Side-chain changes in a minibinder against a ribonuclease P protein

A loop histidine, with several binder side chains gathered around it, was the most distinctive residue of the site studied here. It belonged to the ribonuclease P protein component of Candidatus Saccharibacteria. All structures and binding effects described below were computed, and none was measured.

Target sequence: MIASKYRFHGHGSLKFLYKNGQAVRSRYFTVRYITNSRRQQPRFAVVISKKVHKSAVGRNRIRRQVYERLRVDVLPRVKNVDIAVIVTNGEALSLAPGDLKSSLDAIFTQIIA

Starting sequence of the 90-residue minibinder: SPQELLDIFLDELEQSNFPPELKKFVEDIAKNGSAEEAKKALAKAQNGESVEELRQKYKDQMSEDEFKEFISFLIDIAKLTIQIREEEAQ

A model of the two together, with the target as the first chain:
Amino acid sequence: MIASKYRFHGHGSLKFLYKNGQAVRSRYFTVRYITNSRRQQPRFAVVISKKVHKSAVGRNRIRRQVYERLRVDVLPRVKNVDIAVIVTNGEALSLAPGDLKSSLDAIFTQIIA
Amino acid sequence: SPQELLDIFLDELEQSNFPPELKKFVEDIAKNGSAEEAKKALAKAQNGESVEELRQKYKDQMSEDEFKEFISFLIDIAKLTIQIREEEAQ
Repeated sequence: MIASKYRFHGHGSLKFLYKNGQAVRSRYFTVRYITNSRRQQPRFAVVISKKVHKSAVGRNRIRRQVYERLRVDVLPRVKNVDIAVIVTNGEALSLAPGDLKSSLDAIFTQIIA
Repeated sequence: SPQELLDIFLDELEQSNFPPELKKFVEDIAKNGSAEEAKKALAKAQNGESVEELRQKYKDQMSEDEFKEFISFLIDIAKLTIQIREEEAQ
């Protein structure tokens, strides 16, 4: 599980990221990100609404799966960035682990220089 | 889009530790409220006397910072709801 120091929540931080950041859209996810030169380590949020999936258990399961991919595949490769992964398609909950990884890899290849 | 931002805020609200009845009030505005209902909620959230009355009611359940965060959620969700409802009417 990704350590809490790499996670962020809160209305103001997400509002800022949405209004000022860049977005990469895909079939299952929209990833919004912004460079934050004041930070020496990244921060992540994972967002999934009731509109995408009604079950809280299901939403928490996909949140955990995405955070694990972020911990393993993204955290070592980024530094001065705030990143929000927004689950936009409930079919994401049915993805096999390899397909979930591949979907996120494709997005993060575009983001990481 | 305004709807994407609303969905983000509602997910953050759901994950918050705010009193459940406050979360439901805000969720109901966004889900079921008319533009006029959202405008009324926005006006109350921007009225200092109304906000202070609510803060006193919840002072034992919420810190001052938590309460300010809740009011900020309510304002932004109300504004987005108004925008979305008025765009739907066009």

The binder's first helix lay across target L14, Y18 and V47 and reached R59 and R63, while its fifth helix met the histidine, H11. Each candidate was made by mutating the running best, initially this starting binder, and was compared with it.

The first candidate combined L5R and E69S. Binder L5, in the first helix, had rested on target Y18, and E69, in the fifth, had hydrogen-bonded to the backbone of target H11. Predicted affinity decreased sharply, and the binder could not be placed reliably on the target. An arginine near target K15 and K19 may have been repelled, but its effect could not be separated from that of E69S.

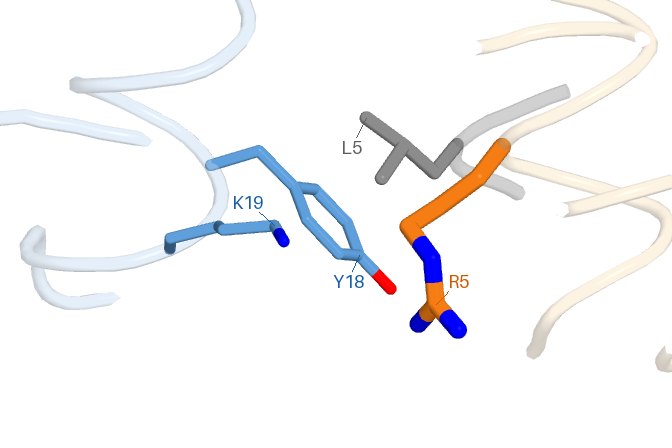
L5R overlaid on the earlier pose near target Y18 and K19, with the old side chain gray, the new one orange and target residues blue. Each close-up shows one of several predicted models, with close polar atoms joined by dashes; the text goes by what most predictions agree on, which may be fewer bonds.

Next came E4M with K31E. Binder E4 had only grazed target Y18, and K31, in the second helix, had no lasting partner. This candidate scored above the start and became the running best. M4 still only grazed Y18, whereas E31 formed a salt bridge with target K50. Reversing a charge to complement a basic surface seemed the likelier explanation, although neither mutation was tested alone.

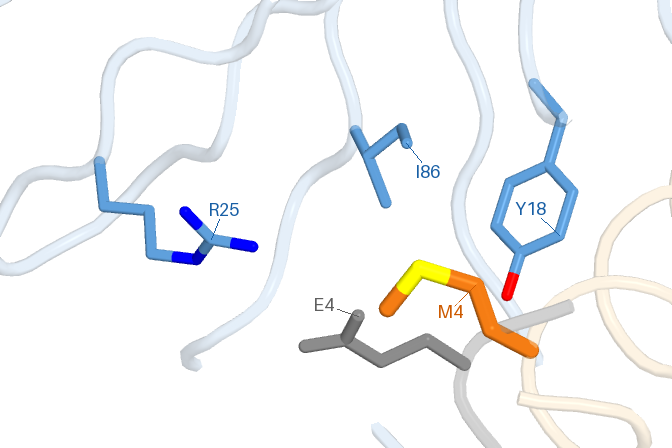
E4M with target Y18, R25 and I86.

Q15K replaced a first-helix glutamine that lay against target R63. Predicted affinity was essentially unchanged, so Q15 stayed. The lysine hydrogen-bonded to the backbone of target V46 but also brought a positive charge close to R63, and the two effects may have cancelled.

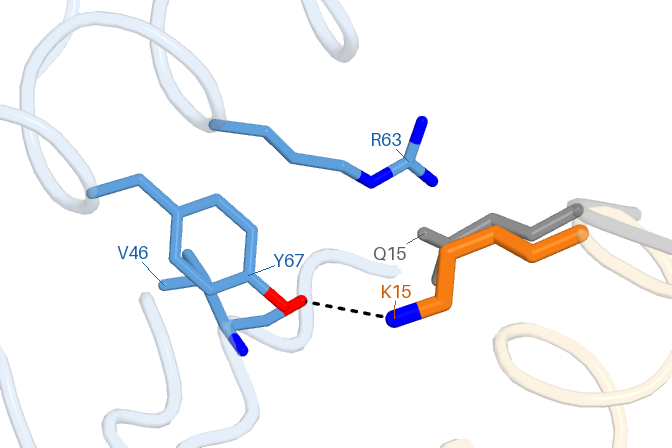
Q15K beside target V46, R63 and Y67.

L5Y put an aromatic ring in place of the leucine resting on target Y18. The candidate ranked level with the running best and was set aside. The tyrosine kept that packing and added a hydrogen bond to the Y18 backbone. Such a bond may earn little at a surface, where it replaces bonds to water.

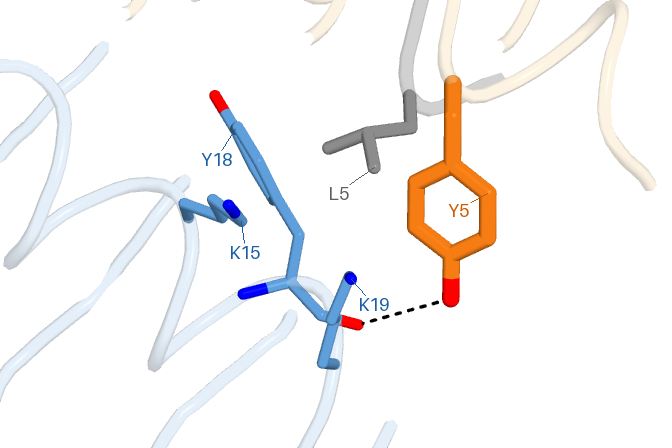
L5Y with target K15, Y18 and K19.

Q15W and D76S changed two helices at once. Binder Q15 had leaned on target R63, while D76, in the fifth helix, had touched and hydrogen-bonded to target H11. The pair was predicted to be very harmful, and no trustworthy bound arrangement emerged. The tryptophan may have been too bulky, or the serine too short and uncharged to stand in for aspartate.

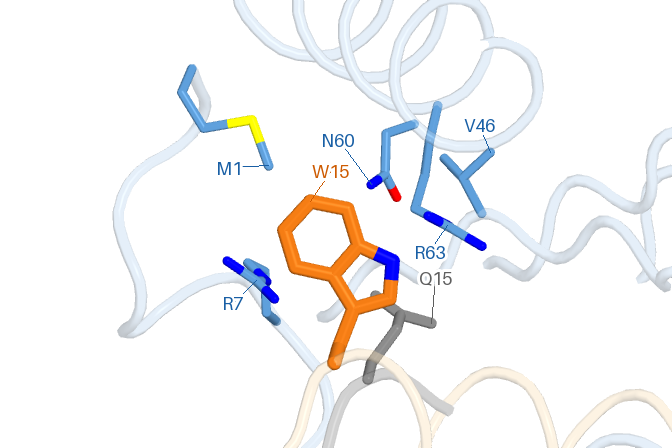
Q15W among target M1, R7, V46, N60 and R63.

E69Q removed the charge from a binder residue that lay against target G10 and H11 and bonded to the H11 backbone. The mutation was predicted to be harmless but offered no gain, and E69 remained. Glutamine preserved the backbone hydrogen bond, suggesting that a negative charge was dispensable here.

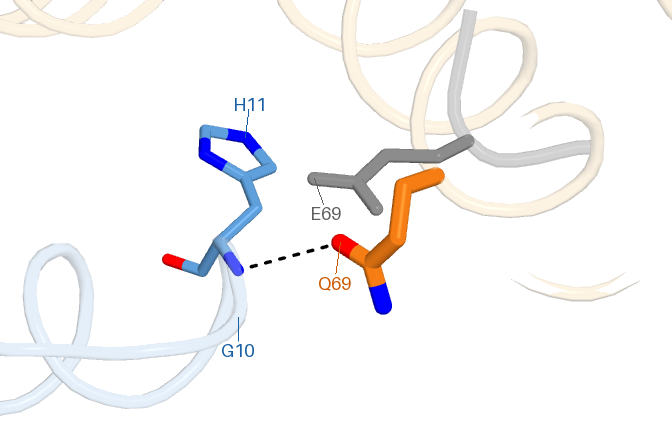
E69Q next to target G10 and H11.

E12A shortened a first-helix glutamate that had packed against target L14. Predicted affinity increased, and the mutation was carried forward. Alanine hardly reached L14, but binder D11 regained a hydrogen bond to the backbone of target I48, and binder E69 gained one to target H11. Removing a carboxylate from beside a hydrophobic residue plausibly reduced the cost of shedding water, or let the helix settle better.

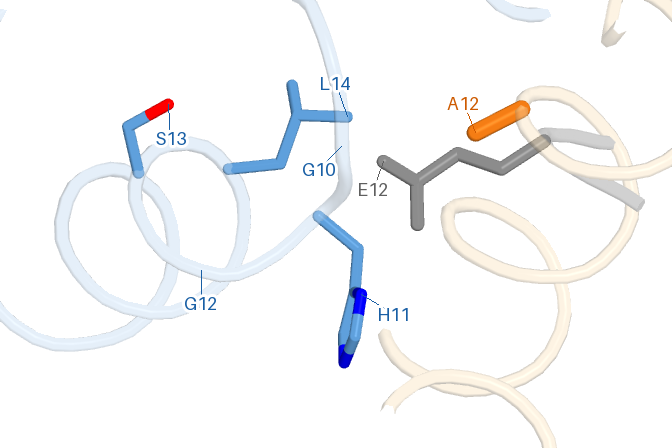
E12A facing the target stretch from G10 to L14.

F9I was then paired with E69R. Binder F9 had contacted target H11 and K15, while E69 had touched target G10 and hydrogen-bonded to H11. The candidate scored about the same as the running best, and neither mutation was kept. Isoleucine retained both of the phenylalanine's partners, while arginine made no persistent contact. Unless the mutations offset each other, the bonds made by E69 were probably worth little.

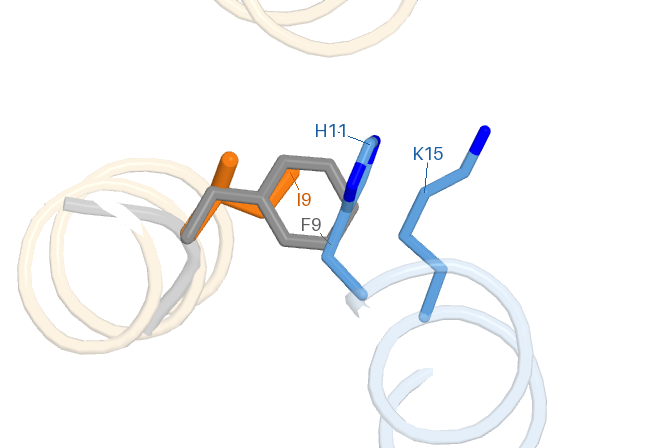
F9I with target H11 and K15.

L5Y was tried again, now in the binder carrying A12, where L5 still lay on target Y18. It ranked higher and joined the running best. The tyrosine packed against target K15 as well as Y18, while binder M4 shifted from Y18 to target T30 and I86, and binder I8 lost its Y18 contact. Since the same mutation had been neutral earlier, E12A may have altered how the helix presented the ring.

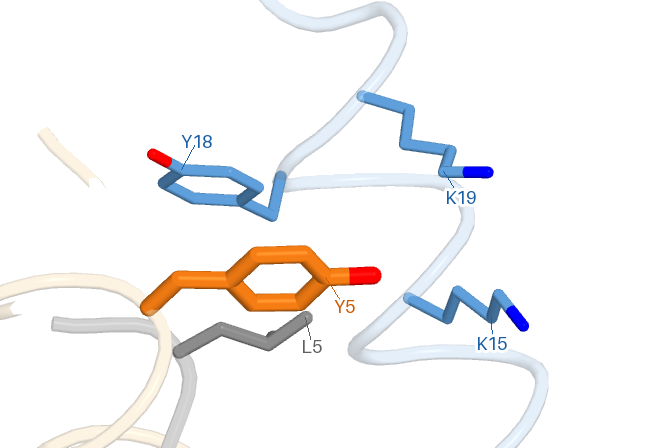
L5Y near target K15, Y18 and K19.

Another candidate combined D7V, D11N and F73I. Binder D7 had lain against target S49, and F73 against target H11. Binder D11 had touched target V47, bonded to the I48 backbone and formed a salt bridge with R63. Together the mutations were predicted to be helpful, and all were retained. V7 and I73 kept their predecessors' partners, while N11 hydrogen-bonded to R63 and to the backbones of both V46 and I48. An amide can donate as well as accept hydrogen bonds, which probably suited this exposed target backbone, though the comparison could not apportion credit.

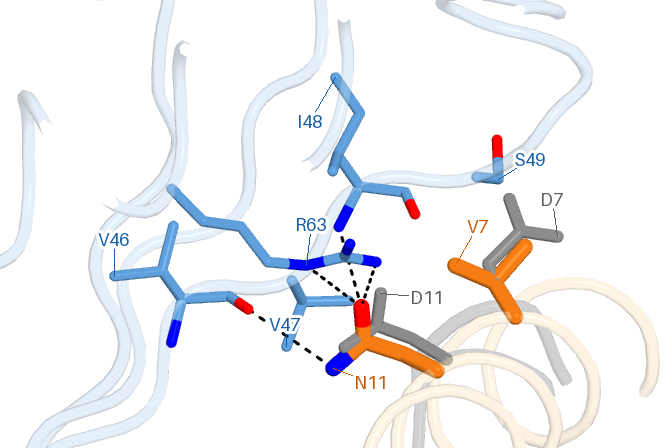
D11N and D7V alongside target V46, V47, I48, S49 and R63.

I73F restored phenylalanine where the binder's isoleucine met target H11. It scored far below the running best, so I73 stayed. The ring touched target G10 as well as H11, and the contacts alone did not explain the loss. The smaller, branched side chain may simply have fitted the loop better. This single reversal did show that the predictions favored isoleucine in this background.

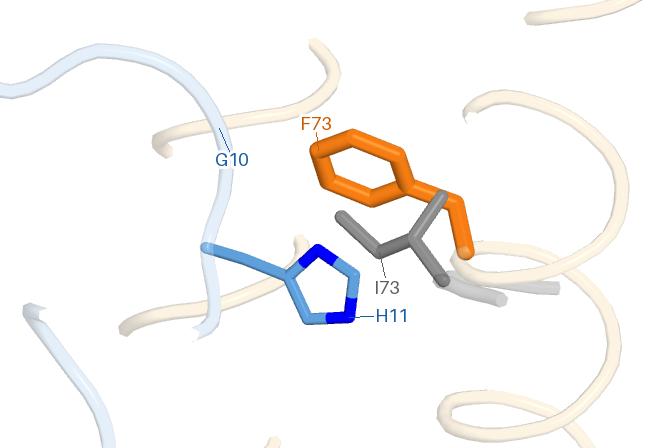
I73F against target G10 and H11.

N11Q came together with E31Y. Binder N11 had hydrogen-bonded to target V46, I48 and R63, and E31 had paired with target K50. Predicted affinity decreased greatly, leaving no dependable model of the complex. The longer glutamine may have overshot the backbone groups, and tyrosine could not supply the salt bridge, so either mutation or both could have been responsible.

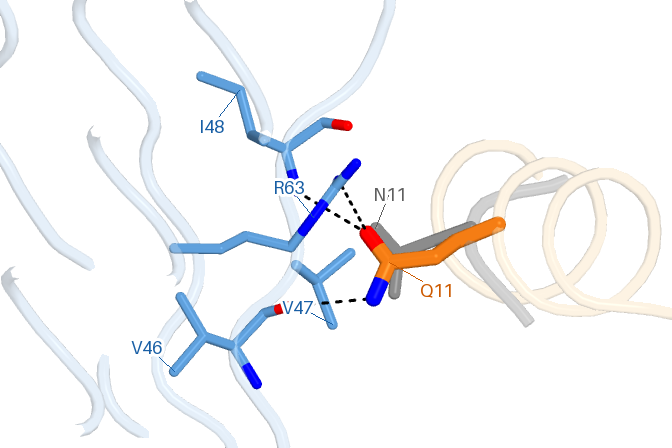
N11Q with target V46, V47, I48 and R63.

I8V trimmed a carbon from the first-helix residue nestled against target L14 and Y18. The candidate ranked lower and was dropped. Valine reached the same partners but presumably filled the hydrophobic space between them less completely.

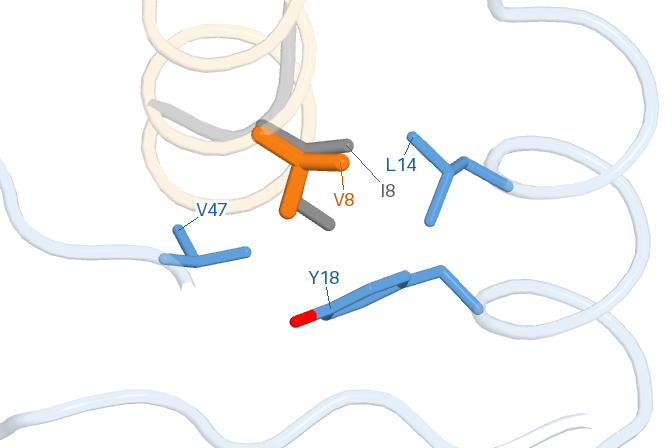
I8V near target L14, Y18 and V47.

Y5M exchanged the binder ring lying on target K15 and Y18 for a flexible chain. Predicted affinity held steady, and Y5 was retained. Methionine covered both residues and also reached target K19, which suggested that a broad nonpolar contact mattered more here than aromatic character.

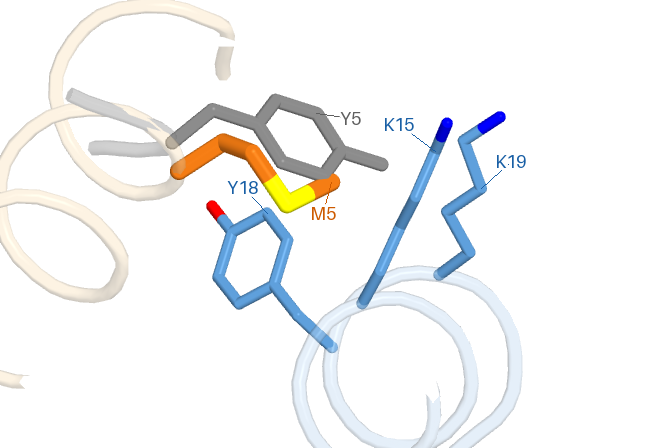
Y5M beside target K15, Y18 and K19.

D76Y replaced the binder aspartate that hydrogen-bonded to target H11 and formed a salt bridge with target K15. It was predicted to be strongly harmful and was not kept. Tyrosine lay against H11 but made neither polar interaction. New bonds from binder S72 to target H11 and from binder E27 to target K50 did not compensate, so a small acid seemed well matched to the neighboring histidine and lysine.

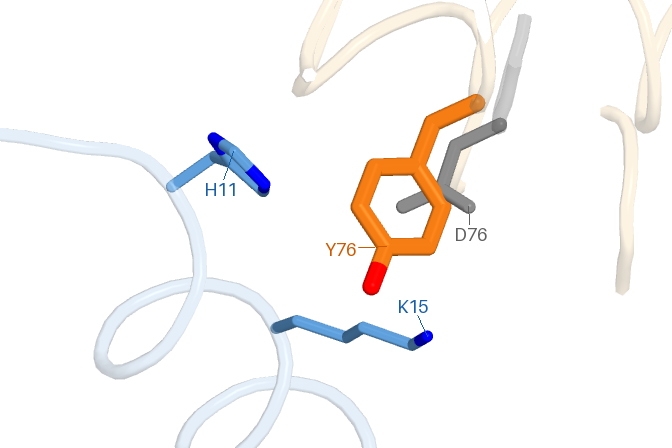
D76Y with target H11 and K15.

E27G and E69D shortened two binder glutamates. E27, in the second helix, had brushed target K50, while E69 had touched target G10 and hydrogen-bonded to H11. The candidate scored below the running best. G27 had no stable contact, and D69 scarcely reached H11. Because the E69 contacts had been lost without penalty in the candidate carrying E69R, a helix loosened by glycine was at least as plausible a cause as the shorter acid.

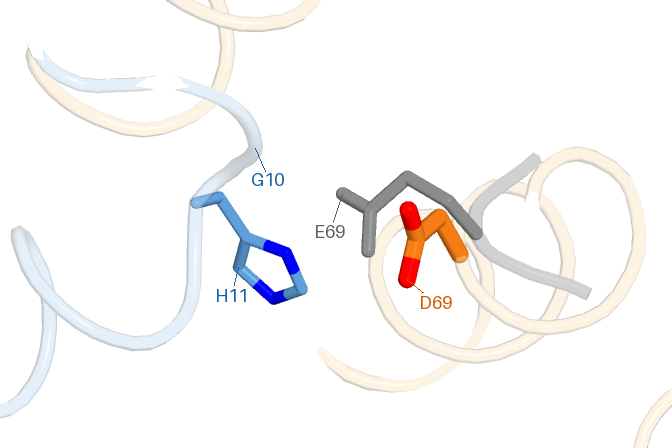
E69D near target G10 and H11.

F9L, N11S and Q15L all fell in the binder's first helix. F9 had rested on target H11 and K15, N11 had bonded to target V46, I48 and R63, and Q15 had lain against R63. This candidate ranked far lower and was discarded. L15 still met R63, but L9 lost target K15, and S11 kept only a contact with target V47. The missing asparagine hydrogen bonds were a likely cause, in keeping with the candidate carrying N11Q, although position 11 was never changed alone.

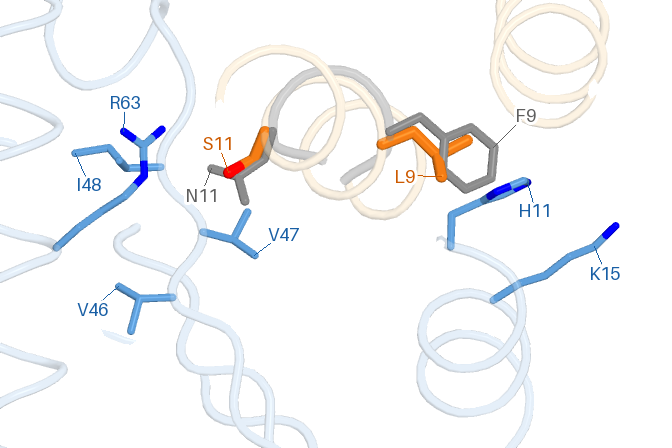
N11S and F9L with target H11, K15, V46, V47, I48 and R63.

The best design overall carried E4M, L5Y, D7V, D11N, E12A, K31E and F73I. It ranked far higher than the start, and its interface was predicted with confidence.

Final sequence: SPQMYLVIFLNALEQSNFPPELKKFVEDIAENGSAEEAKKALAKAQNGESVEELRQKYKDQMSEDEFKEFISILIDIAKLTIQIREEEAQ

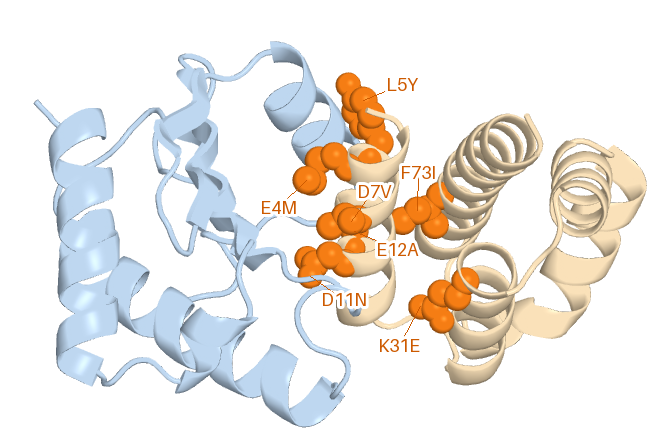
The whole final complex, with the target pale blue, the binder pale orange and side chains that differ from the start as orange spheres.

Against this target, the predictions favored a first helix with nonpolar side chains over target L14, K15 and Y18: isoleucine rather than valine at binder position 8, tyrosine or methionine at 5, and alanine rather than glutamate at 12. At target H11 they favored isoleucine at binder position 73 and aspartate at 76, which also paired with target K15. Evidence from combined mutations pointed to asparagine at binder position 11, bonding to the target backbone at V46 and I48, and to glutamate at 31, opposite target K50.

The predictions were more tolerant elsewhere in the binder, accepting lysine at 15, glutamine at 69, and isoleucine at 9 together with arginine at 69. They weighed heavily against phenylalanine at 73 and tyrosine at 76. With less certainty, since other mutations were present, they also argued for avoiding arginine at 5, tryptophan at 15, glycine within the second helix, and a longer or shorter substitute for the asparagine at 11.